# Reading a nanobody interface on a Methylobacterium DUF3509 protein

The nanobody studied here covers one face of a helix near the N-terminus of a DUF3509 domain-containing protein from Methylobacterium, along with the preceding loop and parts of nearby strands. All structures and binding effects described here come from computation and have not been measured.

Target sequence: MSGQAPRRLPPLAALDHAARLLAEHGFNVVARNERGDSLYLQREGCAFALRLSNHARTTKQRQRRTDVLASLVVRDARSSEQVAALVAGTLRDFDLARGRREAQASGAASDSGAASRK

Starting nanobody (VHH): QLQLVESGGGLVQAGGSLRLSCTASGSYWSMGWFRQGPGKEREFVAVIYSFTGATYYVDSVKGRFTISRDNAKNTLYLQMNSLKSEDTAVYYCAASNDYYLDDFDYWGKGTRVTVSS

Predicted structure:
């Protein structure tokens, strides 16, 4: 028992397992990139997205998708426990970022200056 | 009780194409194709994962075979192009609620593909 390492899922299986766990938390795929290897997921009634991919975003991609509050990259073989931990961490990151964005939106609603956006 | 039903096998000349189908009665985390050639052990061909749609192929069929799925019909396909004599085999549809390629739980009866020179 103690000498047995946890069995690892192959990289694409680990990615698919992450998608399944995110679906259990209400995140469903709403868009994909052109290559189909990046998935954008949203919960019902939430305008913000969570990204799931086998590769990291470029700076340009981050700048174009400011609605993406968290990005989970699954590139390597992972155990089921490792995938679950990655998903849990990403969900925490998403919720924290969403809270910050909602607080900023409340403050920004009181700011009617049209010349400055930052 | 799972039921996987293959169709589309037959005799084809080398260089030709065939499309295999597999109708499933349930939902699974992964579905795939395996094949067993004359005098050989059964080998993995291709898999598609349900949530992402990600696919993986054995090297010998990359670029020639395409696995796909029609979720509305619960049907798995294998498009086989540029067929070679070494592709001659009984092709099996398989399904699992597991992600490991050596651990599929559900199997069809198989459909025979013969590639003639």
């Amino acid at each position: 028992m103690s000498g047995q390492a946890p069995r690892r899922l192959p990289p694409l299986a680990a990615l698919d397992h992450a998608a399944r766990l995110l679906a259990e938390h209400g995140f469903n795929v709403v868009a994909r990139n052109e290559r189909g290897d990046s998935l954008y997921l949203q919960r019902e009634g939430c305008a913000f997205a969570l990204r799931l991919s086998n590769h990291a975003r470029t700076t340009k991609q981050r700048q174009r998708r400011t609605d993406v509050l968290a990005s989970l990259v699954v590139r390597d073989a992972r155990s089921s426990e490792q995938v679950a931990a990655l998903v849990a961490g990403t969900l925490r990151d998403f919720d924290l970022a969403r809270g910050r964005r909602e607080a900023q939106a409340s403050g920004a609603a009181s700011d009617s200056g049209a010349a400055s956006r930052k | 009780q799972l039921q996987l039903v293959e169709s589309g096998g037959g005799l084809v000349q080398a260089g030709g194409s065939l499309r295999l189908s597999c109708t499933a009665s349930g939902s699974y985390w992964s579905m795939g194709w395996f094949r067993q050639g004359p005098g050989k052990e059964r080998e993995f061909v291709a898999v598609i994962y349900s949530f992402t749609g990600a696919t993986y192929y054995v090297d010998s069929v990359k670029g020639r075979f395409t696995i796909s799925r029609d979720n509305a019909k619960n049907t798995l396909y294998l498009q086989m192009n540029s067929l070679k004599s070494e592709d001659t085999a009984v092709y099996y549809c398989a399904a699992s609620n597991d992600y490991y390629l050596d651990d599929f739980d559900y199997w069809g009866k198989g459909t025979r593909v013969t590639v003639s020179s």

Residues are numbered sequentially along each chain, without an antibody numbering scheme. The target helix presents nonpolar Leu12, Ala13, Leu15, Ala19 and Ala23 alongside Asp16, His17 and Arg20. Arg7, Leu9 and Pro10 lie in the loop, and Arg32 and Leu39 in the strands. The binder meets this surface with its three binding loops, CDR1 to CDR3.

Each design in this ranked series is made from, and compared with, the working design: the best so far, initially the starting nanobody.

## 1. Y99K

Problem: What happens when Y99K puts lysine in the binder's CDR3?

Solution: Computed binding goes down sharply. Binder Tyr99 rests against target Leu9, Ala13, Asp16 and His17, hydrogen bonding to Asp16 and the His17 backbone. Lysine could in principle pair with aspartate, but the variant has no reliable bound model. A flexible, charged chain is probably a poor substitute for the ring and its hydroxyl.

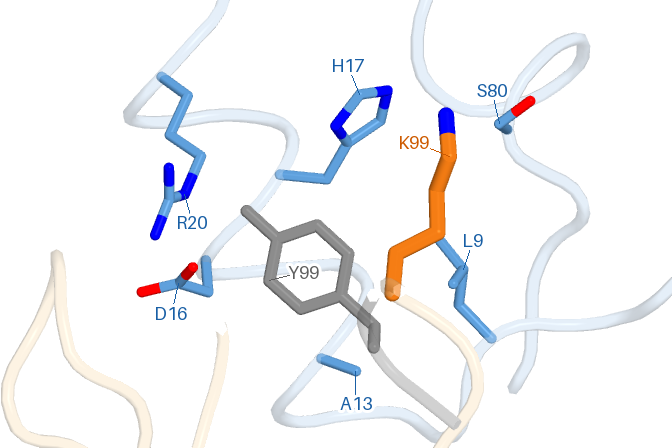
Y99K, with the old side chain gray, the new one orange and target residues, including Leu9, Asp16 and His17, blue. The close-ups each come from a single predicted structure, whose polar contacts are dashed; the text follows the consensus of the predictions, so the two can differ.

## 2. F51L+Y99F

Problem: How does the conservative pair F51L+Y99F, in CDR2 and CDR3, fare?

Solution: It comes out far behind in the prediction. Binder Phe51 covers target Ala19, Arg20 and Ala23 and makes a backbone hydrogen bond to Asp16. Leucine offers less surface there, while phenylalanine at 99 lacks tyrosine's hydroxyl. The variant cannot be placed with confidence, and this design does not separate the edits.

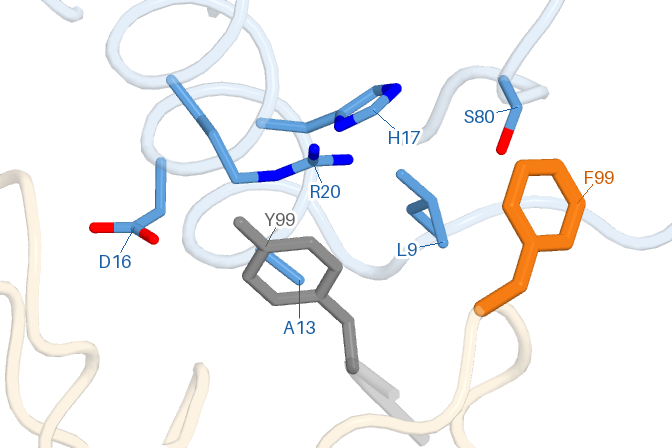
Y99F near target Ala13, Asp16 and His17, with the variant laid onto the earlier design's pose.

## 3. G53I

Problem: G53I gives a CDR2 glycine a branched side chain. What follows?

Solution: The predicted effect is strongly positive. Binder Gly53 only grazes target Asp16, whereas Ile53 lies against Arg32 on a strand. Binder Phe51 also gains contact with Asp16. Arginine has a hydrocarbon stem beneath its charged tip, so added nonpolar packing plausibly helps. G53I enters the working design.

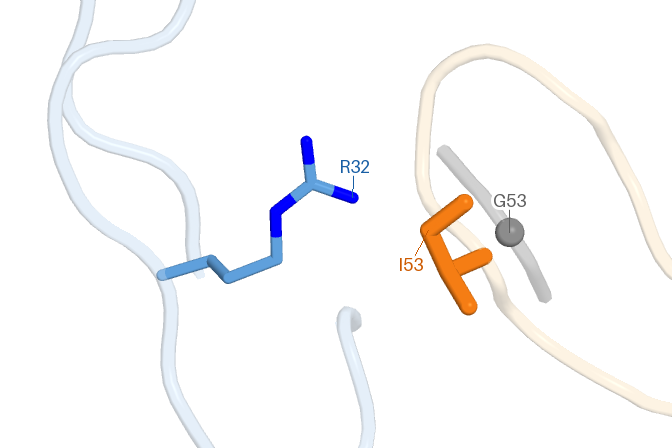
G53I beside target Arg32.

## 4. W29D

Problem: What does W29D, replacing an aromatic with an acid in CDR1, do?

Solution: Computed binding goes down. Binder Trp29 leans on target Arg20, and Asp29 replaces that packing with a salt bridge. Elsewhere, binder Thr52 loses contact with target Leu39, and binder Ala54 with Leu12. The charge pair, which must compete with water, apparently does not repay the lost packing. Trp29 stays.

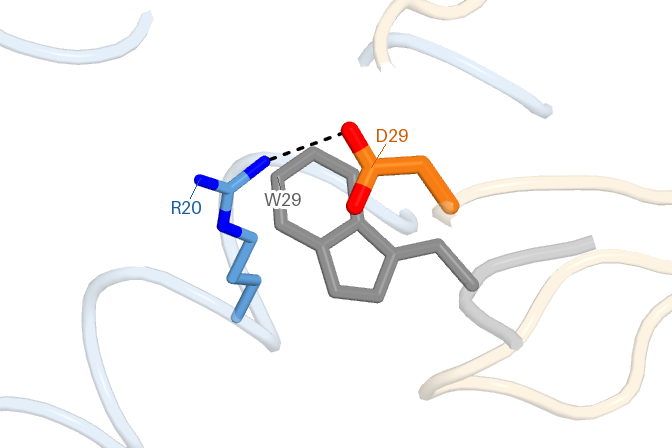
W29D beside target Arg20.

## 5. Y99N+L101D

Problem: Y99N+L101D makes CDR3 more polar. Which way does the prediction move?

Solution: The predicted effect is strongly negative, and no dependable pose emerges. Asparagine lacks the ring that binder Tyr99 sets between target Leu9 and the helix. Binder Leu101 has no consistent target contact, which makes position 99 the likelier cause, although aspartate at 101 could also disturb the loop.

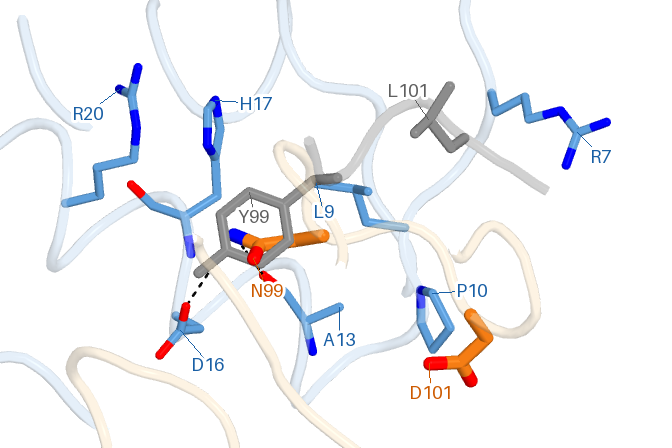
Y99N+L101D with target residues including Arg7, Leu9, Asp16 and His17.

## 6. T52N+L101E

Problem: How does T52N+L101E, with an amide in CDR2 and an acid in CDR3, compare?

Solution: It falls far behind in the prediction. Binder Thr52 fits against target Leu15, Asp16 and Leu39, hydrogen bonding to Asp16 through both backbone and side chain. Asparagine is also polar, but its different shape may spoil this fit. With an uncertain pose and paired edits, the cause remains open.

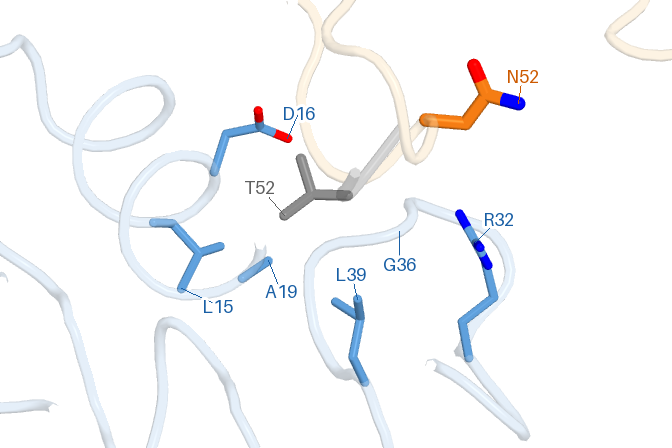
T52N near target Leu15, Asp16 and Leu39, with the variant laid onto the earlier design's pose.

## 7. T52V

Problem: T52V exchanges a hydroxyl for a methyl group while preserving shape. What is the result?

Solution: Computed binding drops steeply. Binder Val52 retains the packing with target Leu15, Asp16 and Leu39 and the backbone bond to Asp16, but loses the side-chain hydrogen bond. New backbone bonds from binder Ser50 to Asp16 and binder Phe51 to Arg32 do not compensate. This points to the threonine hydroxyl as an important partner for the aspartate.

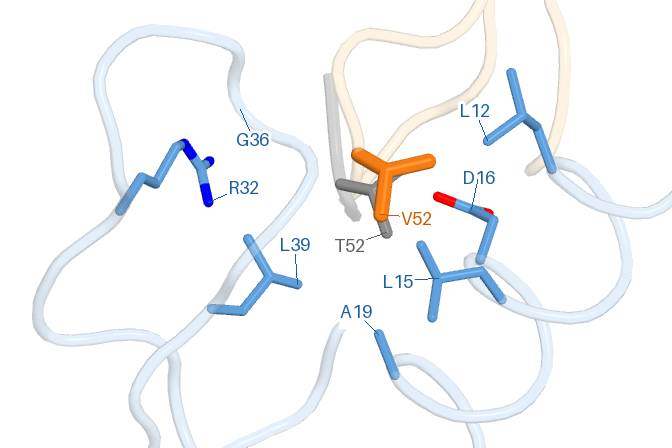
T52V among target Leu15, Asp16, Arg32 and Leu39.

## 8. W29E+A54E

Problem: What comes of placing glutamates in CDR1 and CDR2 with W29E+A54E?

Solution: The predicted effect is large and negative. Binder Glu29 contacts target Arg20 and forms a salt bridge with it, but also approaches the like charge of Asp16. Binder Glu54 touches target Leu12, as alanine does, now bringing charge to a nonpolar spot. Either mismatch could contribute. The working design still carries only G53I.

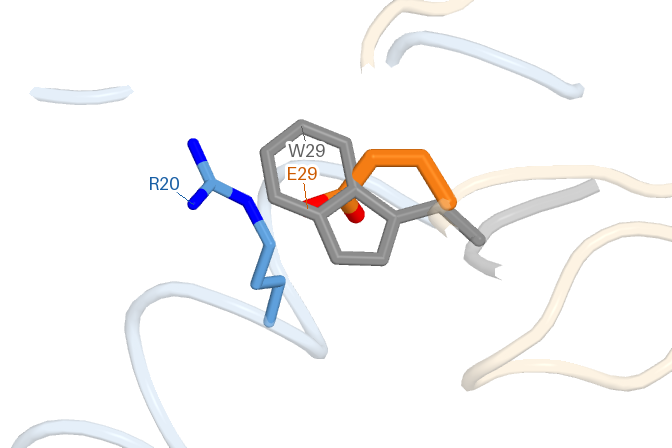
W29E beside target Arg20.

## 9. Y49F

Problem: Y49F removes a hydroxyl near the start of CDR2. How does the design fare?

Solution: It comes out ahead in the prediction. Binder Phe49 meets target Leu12, Ala13 and Asp16 just as tyrosine does. The difference appears at binder Tyr56, which gains packing with target Pro10 and Leu12 and a hydrogen bond to the Leu12 backbone. Removing a hydroxyl that makes no bond to the target may let this region settle closer. Y49F joins G53I in the working design.

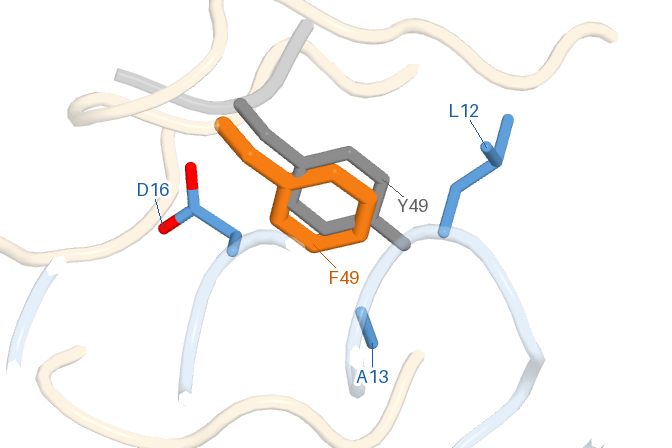
Y49F against target Leu12, Ala13 and Asp16.

## 10. Y99F

Problem: What does the same exchange do in CDR3, as Y99F alone?

Solution: Computed binding goes down a long way. In the working design, binder Tyr99 hydrogen bonds to both the side chain and backbone of target Asp16. Phenylalanine keeps the ring, yet yields no trustworthy pose. Since only the hydroxyl is removed, its bonds are probably central. That loss could also suffice to explain design 2.

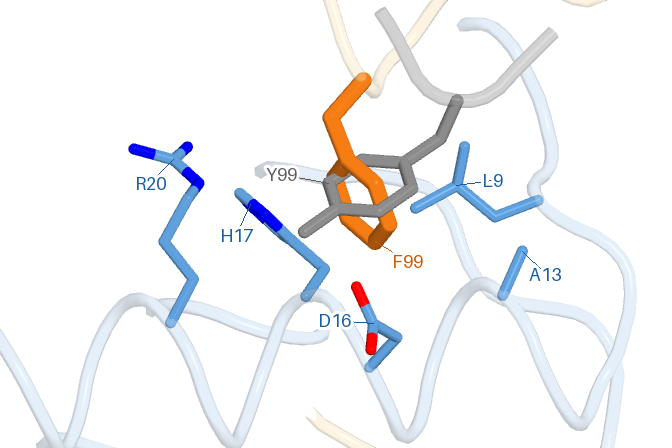
Y99F with target Leu9, Ala13, Asp16, His17 and Arg20.

## 11. Y99R

Problem: Y99R supplies hydrogen-bond donors and a positive charge. What is the effect?

Solution: The predicted effect is strongly negative. Arginine often pairs with aspartate, but here no convincing complex results. Together with the other replacements of binder Tyr99, this suggests that the site needs a rigid ring holding a hydroxyl at target Asp16.

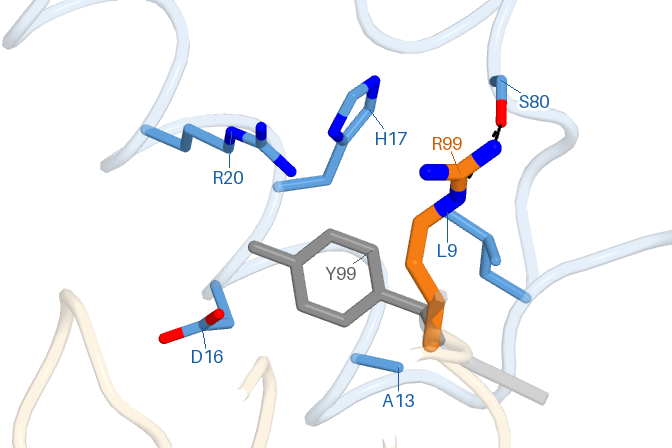
Y99R near target Leu9, Asp16, His17 and Arg20.

## 12. T52R

Problem: How does arginine fare in CDR2, as T52R?

Solution: This design lands far behind in the prediction. Binder Arg52 keeps the backbone bond to target Asp16, but gives up threonine's side-chain bond and its packing with Leu15 and Asp16. It also sits near positively charged target Arg32. Binder Phe49 and Tyr56 lose their hold on Leu12, despite contacts gained by binder Ser50 and Phe51. Repulsion and bulk probably compound the missing hydroxyl.

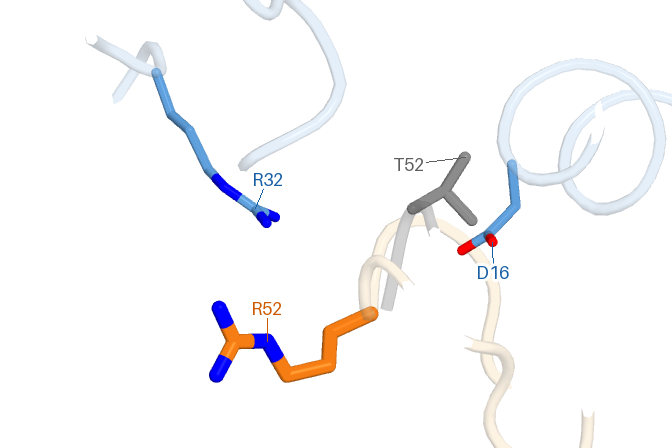
T52R near target Asp16 and Arg32, with the old binder laid onto the new pose.

## 13. Y100D

Problem: Y100D trades a CDR3 ring for a short acid. What happens?

Solution: Computed binding falls sharply. Binder Tyr100 lies along Arg7 and Leu9 in the target loop, while Asp100 reaches only Arg7. Binder Asp98 gains a backbone bond to Arg7, but binder Asp102 loses its salt bridge there. Binder Tyr56 also loses its Pro10 contact and its bond to Leu12. The ring seems to support the surrounding contacts.

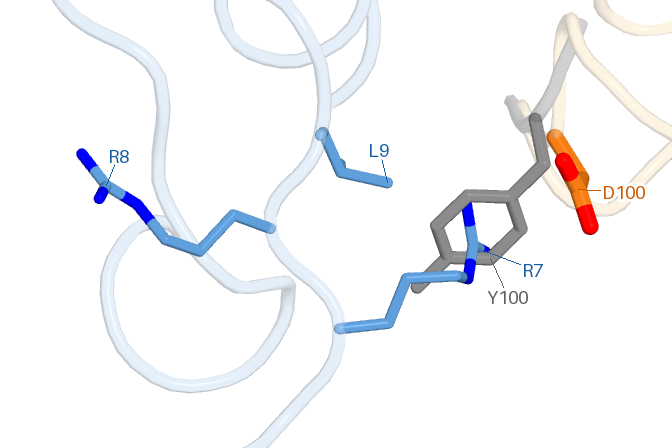
Y100D beside target Arg7, Arg8 and Leu9.

## 14. T55M

Problem: What does a longer side chain at the end of CDR2, T55M, change?

Solution: The predicted effect is negative. Binder Thr55 and Met55 both merely brush target Leu12, so the contacts do not explain the result. Threonine stays.

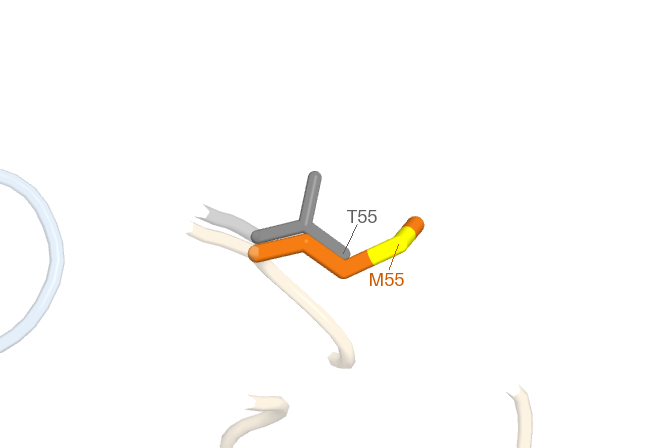
T55M, with no target residue close enough to be drawn.

## 15. A54W

Problem: A54W puts a large aromatic in CDR2. Where does this design rank?

Solution: It comes out far behind in the prediction. Binder Ala54 touches only target Leu12, whereas Trp54 also reaches Leu15, Asp37 and Leu39 and hydrogen bonds to the Gly36 backbone. However, binder Phe51, Thr52 and Tyr56 lose packing with target Asp16, Leu15 and Pro10, respectively. The ring plausibly makes its own contacts at the expense of its neighbours' fit.

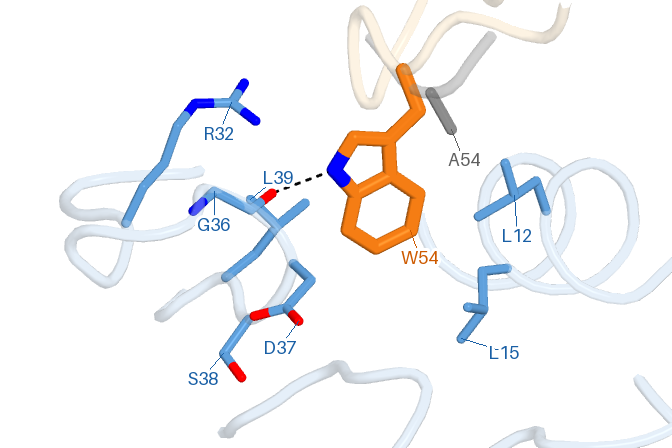
A54W among target Leu12, Leu15, Gly36, Asp37 and Leu39.

## 16. S50R+I53G

Problem: S50R+I53G adds an arginine to CDR2 and restores its glycine. What is the net effect?

Solution: Computed binding goes up. Binder Arg50, like serine, has only marginal contact with target Asp16. Gly53 gives up isoleucine's packing with Arg32 and just skims Asp16. These contacts do not account for the gain. Longer-range attraction to Asp16 or a changed loop shape is conceivable, but neither edit is tested alone on this working design. Both are carried forward, alongside Y49F.

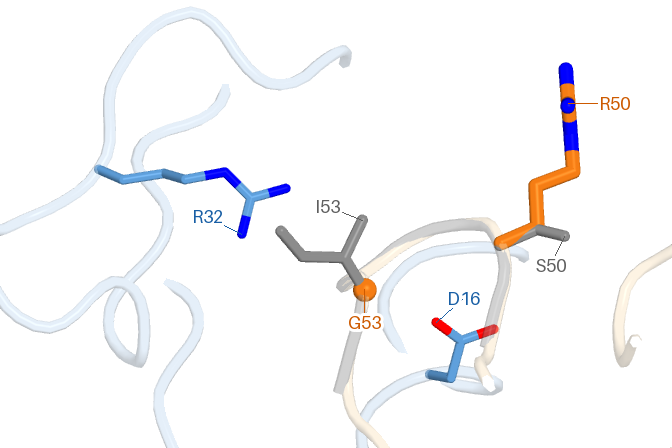
S50R+I53G near target Asp16 and Arg32.

## 17. F49Y

Problem: With CDR2 thus altered, what does restoring a hydroxyl through F49Y do?

Solution: The predicted effect is negative. Either ring contacts target Leu12, Ala13 and Asp16, but binder Tyr56 now loses its packing with Pro10 and Leu12 and its bond to the Leu12 backbone. This mirrors design 9 and supports the inference that Phe49 acts through Tyr56.

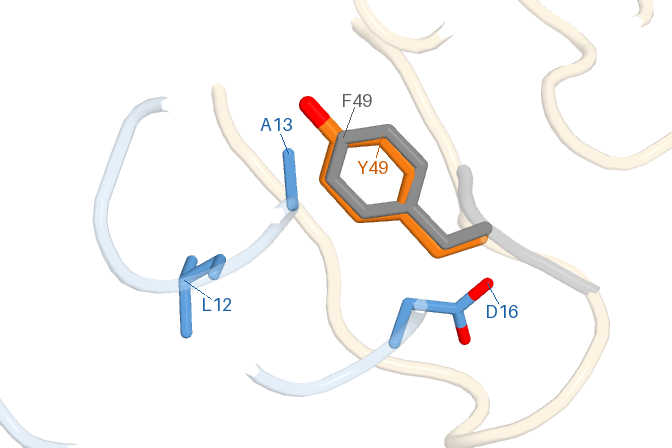
F49Y against target Leu12, Ala13 and Asp16.

## 18. R50N+Y99F

Problem: How does R50N+Y99F, removing a CDR2 charge and a CDR3 hydroxyl, compare?

Solution: It trails far behind in the prediction, with no credible bound arrangement. Binder Arg50 scarcely meets the target, whereas Tyr99 hydrogen bonds to Asp16. Design 10 suggests that Y99F is enough to cause the drop, leaving the contribution of R50N unknown.

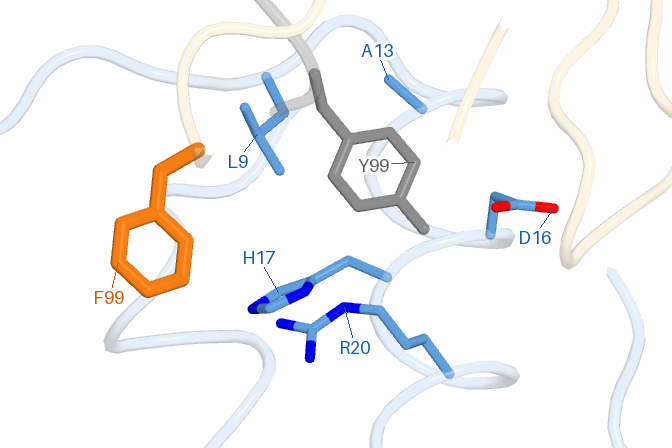
Y99F near target Leu9, Asp16 and His17, with the variant laid onto the earlier design's pose.

## What this target wants from a binder

Design 16 is the best overall. It differs from the start by Y49F+S50R and comes out far ahead of it in the prediction, with a confidently modelled interface.

Final nanobody: QLQLVESGGGLVQAGGSLRLSCTASGSYWSMGWFRQGPGKEREFVAVIFRFTGATYYVDSVKGRFTISRDNAKNTLYLQMNSLKSEDTAVYYCAASNDYYLDDFDYWGKGTRVTVSS

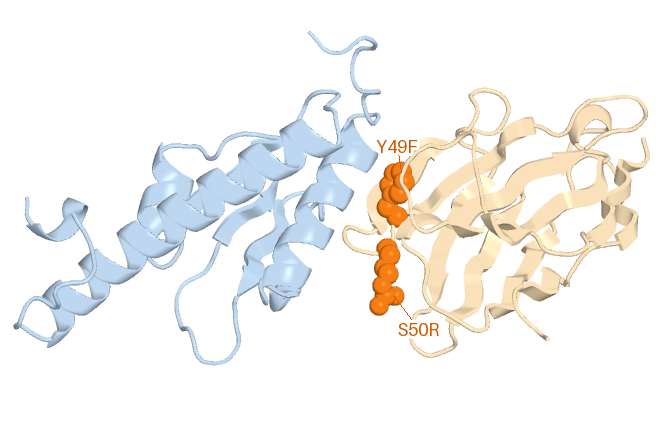
The whole final complex, with the target pale blue, the binder pale orange and the side chains changed by Y49F+S50R as orange spheres.

Above all, the predictions favor hydroxyl groups positioned at target Asp16, supplied by binder Thr52 and Tyr99. Even their closest nonpolar counterparts, valine and phenylalanine, sharply lower computed binding.

Around that centre, they favor aromatic packing: binder Trp29 on target Arg20, Phe51 along the helix from Asp16 to Ala23, and Tyr100 on Arg7 and Leu9, beside the salt bridge from binder Asp102 to Arg7. Phenylalanine is preferred to tyrosine at binder position 49, where it accompanies Tyr56 contacts with target Pro10 and Leu12. Small Ala54 and Thr55 outrank the replacements tried. Position 53 is less settled: isoleucine is favored over glycine alongside Ser50, yet Arg50 with Gly53 ranks higher still.

The predictions disfavor trading aromatic rings for acids near the target's arginines, replacing the hydroxyl partners of Asp16 with positive charges, and adding bulk at position 54 that gains contacts while costing established ones.